User: The target is tRNA 5-hydroxyuridine methyltransferase from Eubacteriales.

Target sequence: MNEFARITSFVRSMAKEDAGALGELYRDAVKHGVPVIRPEARELLKTQLLLKKPKRVLEIGTAVGYSSIYMTGFLSEDAQITTLELSEERTAEARTNIKQLGKEMQIQVICGDAAETLKELPDDTYEFAFVDAAKAQYIYYLPDVLRVLKPGGVIVSDNILQEGEVLESHFLVEKRNRTIHDRMREYLYVLTHDDRLETAILPVGDGMAISVVRELCKESVL

Starting minibinder sequence: GLEQIKEIIEEITGDLKELIEDFLKQVKELLEQMEEEAMELAEKYAEAGDEKILREIYELLMSYAKQIVNKAPFLMMQLKEGVQEMIKRIRKLN

Expert: All structures and effects on binding described here are computed, reflecting a prediction of the interface rather than a measurement.

User: What does E18F do in the binder's first helix?

Expert: It is predicted to be tolerated. Glu18 forms salt bridges with the target's Lys175 and Arg178, whereas Phe18 rests against the target's His170. The ring contact may offset the lost charge pairs. The starting design remains the parent.

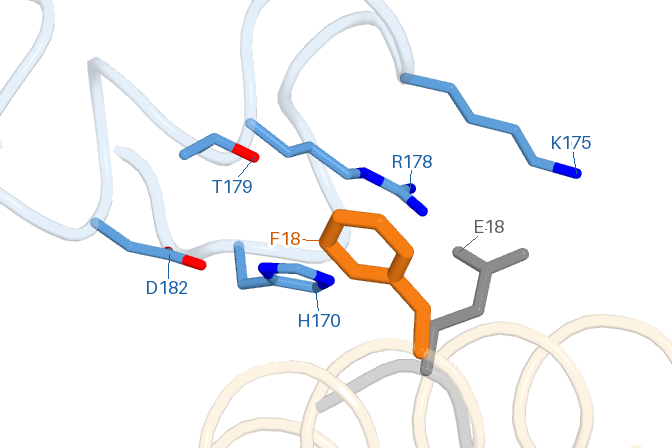
E18F, with the old side chain gray, the new one orange, and target residues including His170, Lys175 and Arg178 blue. Throughout, dashed lines are the polar contacts of just the one model drawn; a bond that most other predictions lack is treated as absent in the text.

User: What about K25E?

Expert: The modelled interaction is essentially unchanged. Neither lysine nor glutamate makes a lasting contact with the target from this first-helix position, which probably explains why reversing the charge matters so little.

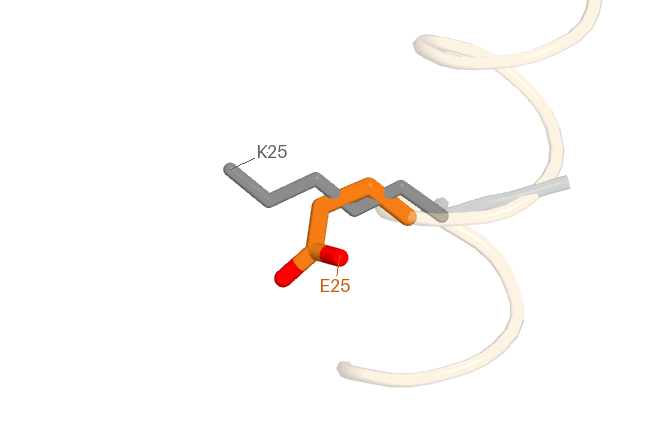
K25E, with no target residue near enough to be drawn.

User: How does L19K fare?

Expert: This mutant comes out far behind in the prediction. The binder's Leu19 lies against the target's His170 and Phe171, and with lysine there the binder cannot be placed reliably. A charged group is probably a poor substitute for a hydrocarbon next to these rings.

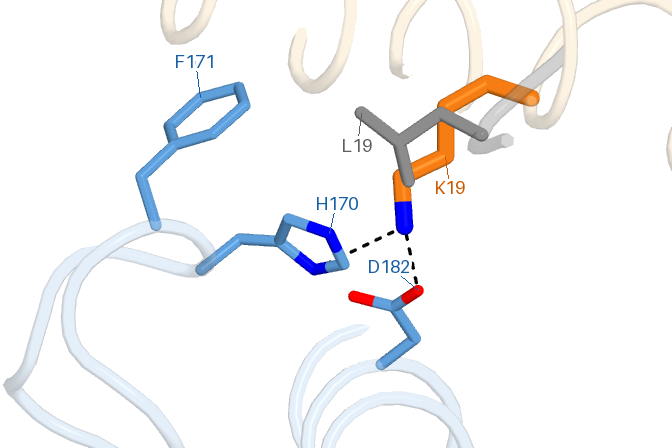
L19K beside target residues His170, Phe171 and Asp182.

User: And L16G, about a helical turn away?

Expert: It comes out level with the parent in the prediction and is not kept. Leu16 leans on the target's Phe171, which glycine only grazes. That suggests this contact is more dispensable than the one made by the binder's Leu19.

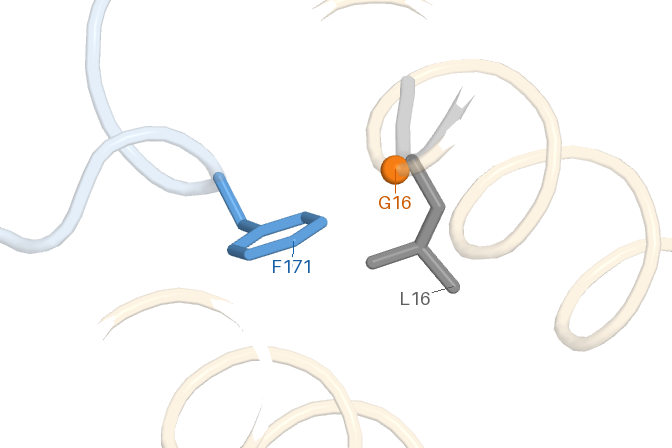
L16G beside target residue Phe171.

User: What happens with Q78R in the second helix?

Expert: The modelled interaction gets much weaker. Gln78 hydrogen-bonds to the target's Asp182, while the arginine mutant has no dependable binding arrangement. Arginine can pair with aspartate in principle, so this site may need the shorter reach of a neutral amide.

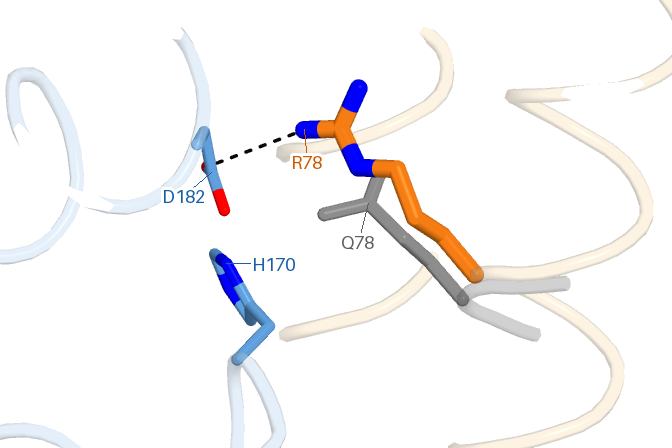
Q78R beside target residues His170 and Asp182.

User: What does P73G do?

Expert: It is predicted to be strongly advantageous, and this mutant becomes the parent. Pro73 sits against the target's Tyr189, whereas Gly73 hydrogen-bonds to it through the backbone. Proline lacks a backbone NH and constrains a helix, so removing it may let the second helix settle differently.

Contacts shift elsewhere too. The binder's Tyr58 now touches the target's Val221 and hydrogen-bonds to its backbone, and the binder's Lys66 lies against the target's Arg196. Salt bridges from binder Glu18 to target Arg178 and from binder Asp22 to target Arg183 are lost.

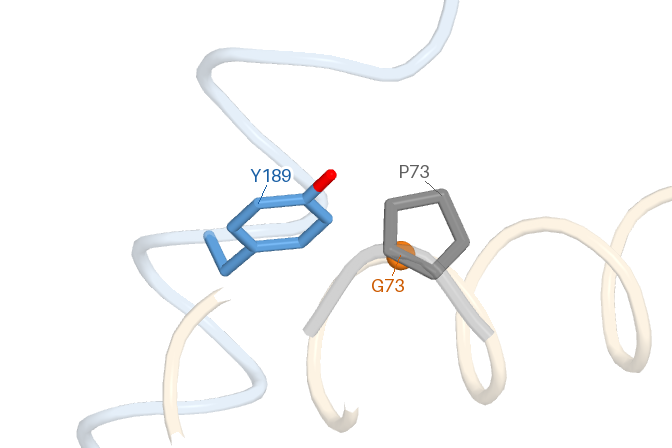
P73G beside target residue Tyr189.

User: How does L19Y compare with that parent?

Expert: It is predicted to be damaging. Tyrosine keeps leucine's contact with the target's His170 but loses Phe171. The binder's Tyr58 and Arg89 also lose their hydrogen bonds to the target backbone at Val221 and Phe171, respectively. Together with L19K, this suggests that position 19 suits a compact, nonpolar side chain.

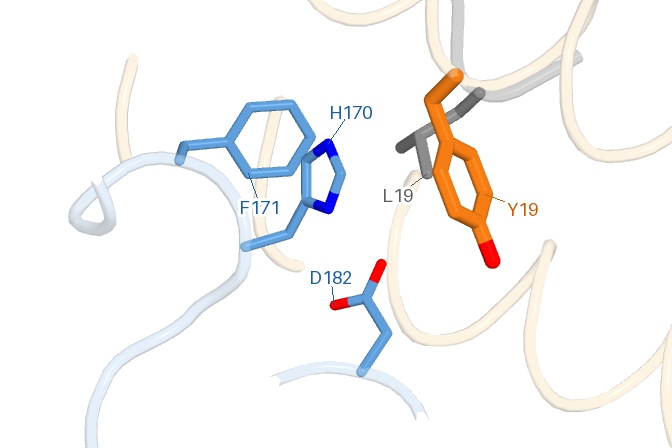
L19Y beside target residues His170, Phe171 and Asp182.

User: What about K66R in the second helix?

Expert: The prediction hardly moves, so the parent stays. Arginine, like lysine, lies against the target's Arg196 and puts a positive charge beside it, presumably preserving both the contact and the repulsion.

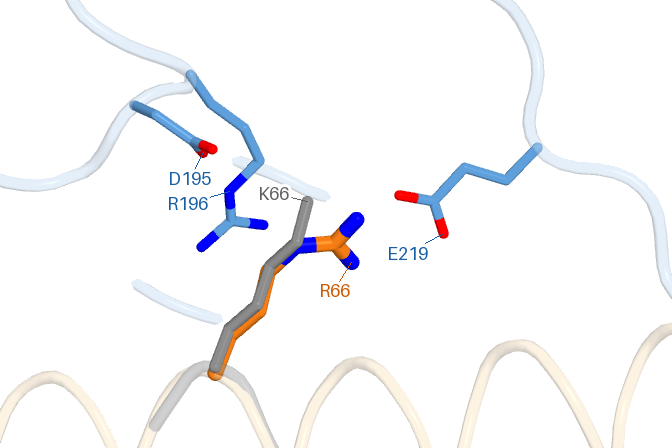
K66R beside target residues Asp195, Arg196 and Glu219.

User: And F74E?

Expert: This edit is predicted to be severely damaging. The binder's Phe74 nestles against the target's Arg185, Glu186 and Tyr189, and the glutamate mutant finds no convincing placement. Losing the broad ring and bringing a negative charge near Glu186 could both contribute.

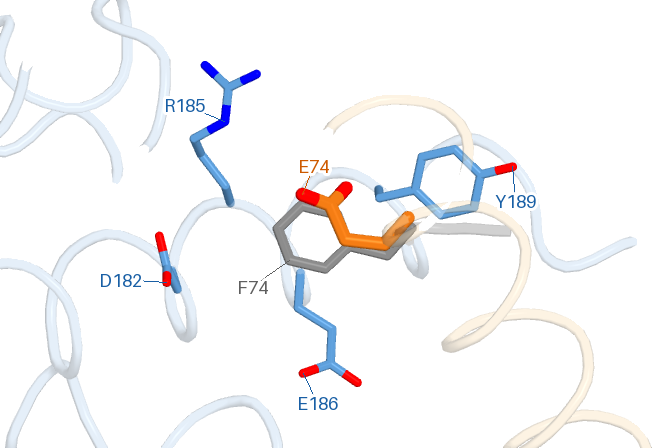
F74E beside target residues Arg185, Glu186 and Tyr189.

User: What does N70R do?

Expert: The modelled interaction gets weaker. Asn70 touches the target's Val190 and hydrogen-bonds to its Asp194. Arginine forms a salt bridge with Asp194, but leaves Val190 and brings positive charge near the target's Arg196. The binder's Tyr58 also loses its hold on target Val221, and binder Lys66 no longer rests on Arg196. The new salt bridge apparently cannot repay these costs.

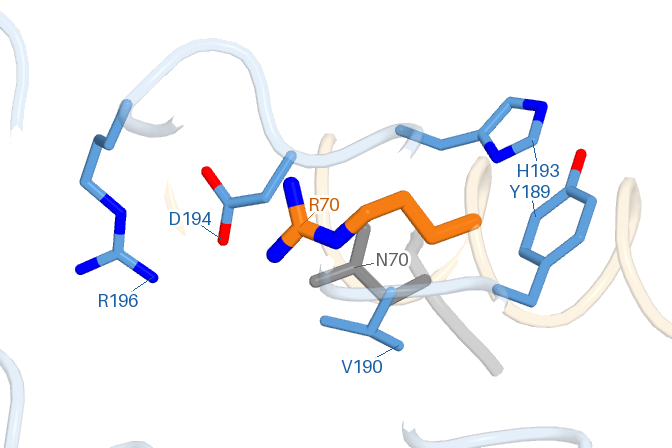
N70R beside target residues Val190, Asp194 and Arg196.

User: How does L16M fare?

Expert: It is predicted to be tolerated, leaving the parent as it is. Methionine meets the target's Phe171 as leucine does. The binder's Ile12 and Glu85 gain contacts with target Phe171 and Leu172, respectively, while binder Tyr58 loses its hydrogen bond to target Val221, with no evident net effect.

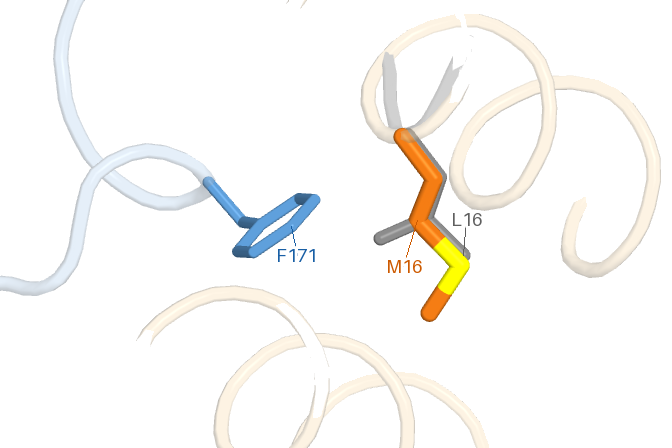
L16M beside target residue Phe171.

User: What happens with K66H?

Expert: This mutant comes out ahead in the prediction, making K66H+P73G the parent. Histidine keeps the contact with the target's Arg196 but is mostly uncharged at neutral pH. Relief of repulsion is the likely reason, which fits arginine doing no better than lysine. The gain comes even though binder Tyr58 loses its hydrogen bond to target Val221.

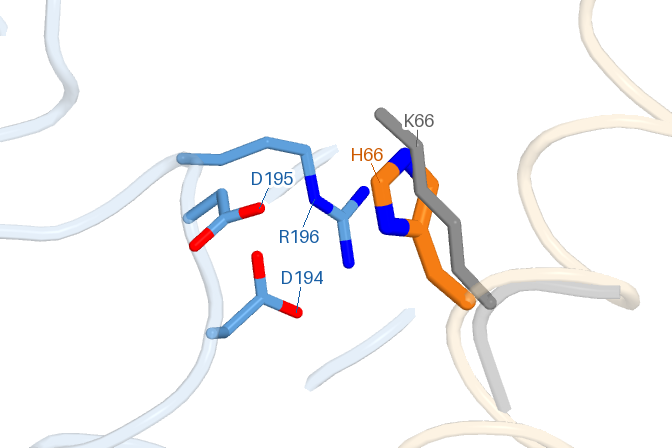
K66H beside target residues Asp194, Asp195 and Arg196.

User: And L16M on this parent?

Expert: The modelled interaction again holds steady, and the edit is not retained. Either side chain reaches the target's Phe171, and the binder's Glu81 loses its contact with that ring at no apparent cost.

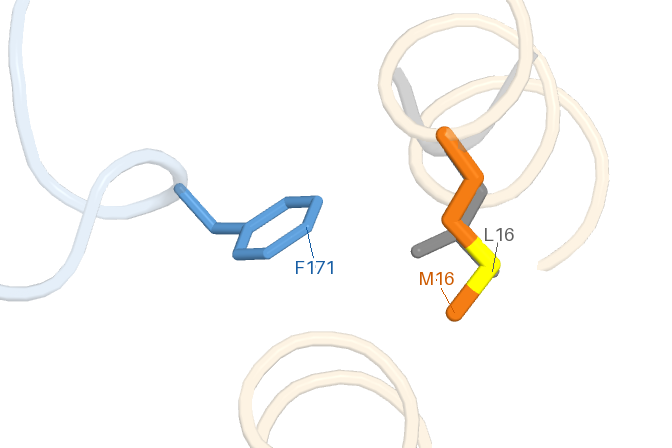
L16M with target residue Phe171.

User: What about R55Q+M77I+G82M, all in the second helix?

Expert: The combination comes out behind in the prediction. Arg55 has no stable partner in the parent, whereas Gln55 hydrogen-bonds to the target backbone at Glu219 and Val221. Ile77 keeps methionine's contact with the target's Tyr189. Met82 presses on the target's Phe171, which glycine only brushes, while the binder's Leu16 and Glu81 lose touch with that ring.

Crowding around Phe171 is one possible cause, and isoleucine's lower tendency to form helices is another, but no single edit can be blamed.

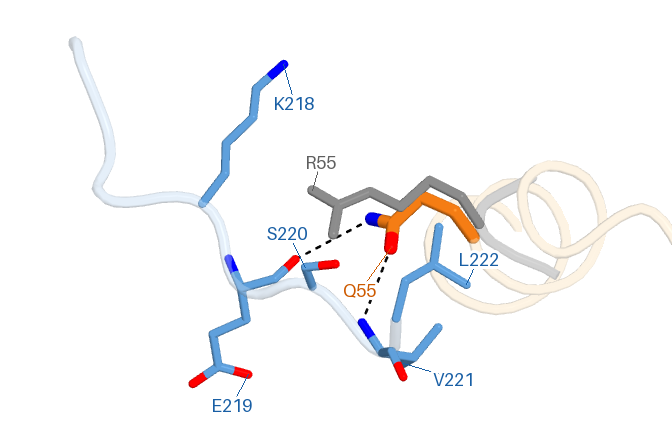
R55Q beside target residues including Glu219, Val221 and Leu222.

User: What does Q84H do?

Expert: It is predicted to be neutral, so the parent stands. Neither glutamine nor histidine consistently reaches the target from this second-helix position.

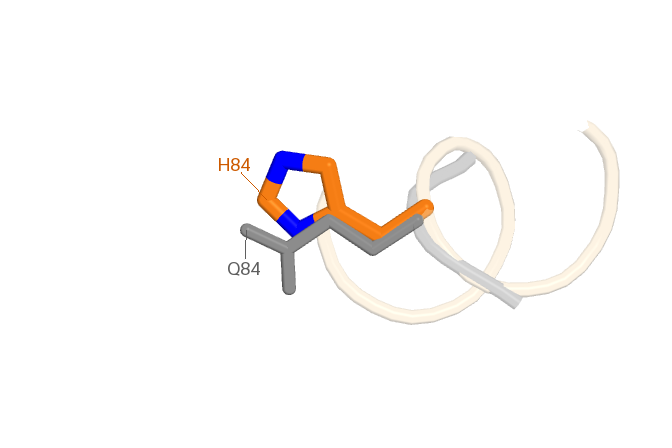
Q84H, with no target residue near enough to be drawn.

User: How does L16M+E56K+E59R fare?

Expert: The modelled interaction gets stronger, and all of these edits are kept. The binder's Glu56 and Glu59, in the second helix, have no lasting target contacts. In their place, Lys56 forms a salt bridge with the target's Asp123, and Arg59 pairs with its Asp123 and Asp124. Met16 maintains the contact with target Phe171.

Since L16M alone is neutral on the same parent, the gain probably comes from turning negative charges positive opposite this acidic loop, though the shares of E56K and E59R cannot be separated.

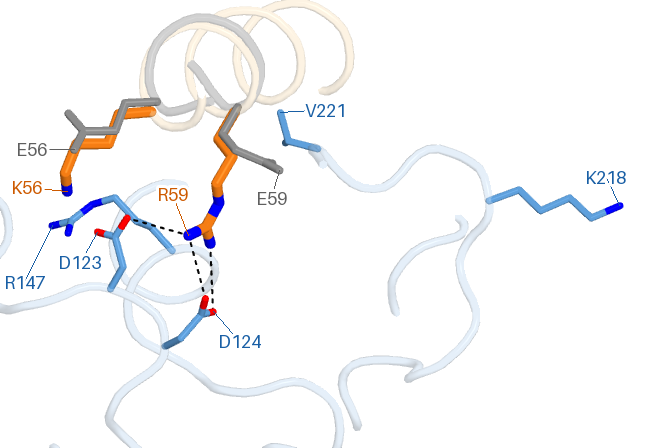
E56K+E59R beside target residues including Asp123, Asp124 and Arg147.

User: Which design is best overall?

Expert: L16M+E56K+E59R+K66H+P73G comes out far ahead of the starting design in the prediction, with a confidently modelled interface.

Its sequence: GLEQIKEIIEEITGDMKELIEDFLKQVKELLEQMEEEAMELAEKYAEAGDEKILRKIYRLLMSYAHQIVNKAGFLMMQLKEGVQEMIKRIRKLN

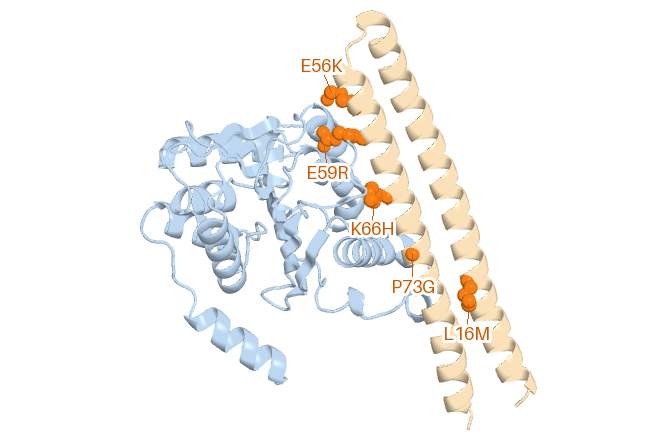
The final complex, with the target pale blue, the binder pale orange, and side chains that differ from the start as orange spheres.

User: What does this target want from a binder?

Expert: The predictions favor nonpolar anchors: a compact Leu19 against the target's His170 and Phe171, and an aromatic Phe74 against its Arg185, Glu186 and Tyr189. They also favor neutral amides at binder positions 70 and 78, hydrogen-bonding to target Asp194 and Asp182, and glycine over proline at binder position 73, beside target Tyr189.

The preferred charge depends on the neighborhood. Positive side chains at binder positions 56 and 59 appear to suit the target's Asp123 and Asp124, while a largely neutral histidine at 66 suits its Arg196. Binder positions 16, 18, 25 and 84 accept the replacements tried.

The predictions argue against charging the nonpolar anchors, putting tyrosine at 19, or combining R55Q+M77I+G82M. They also disfavor arginine at 70 or 78, even though each position faces a target aspartate.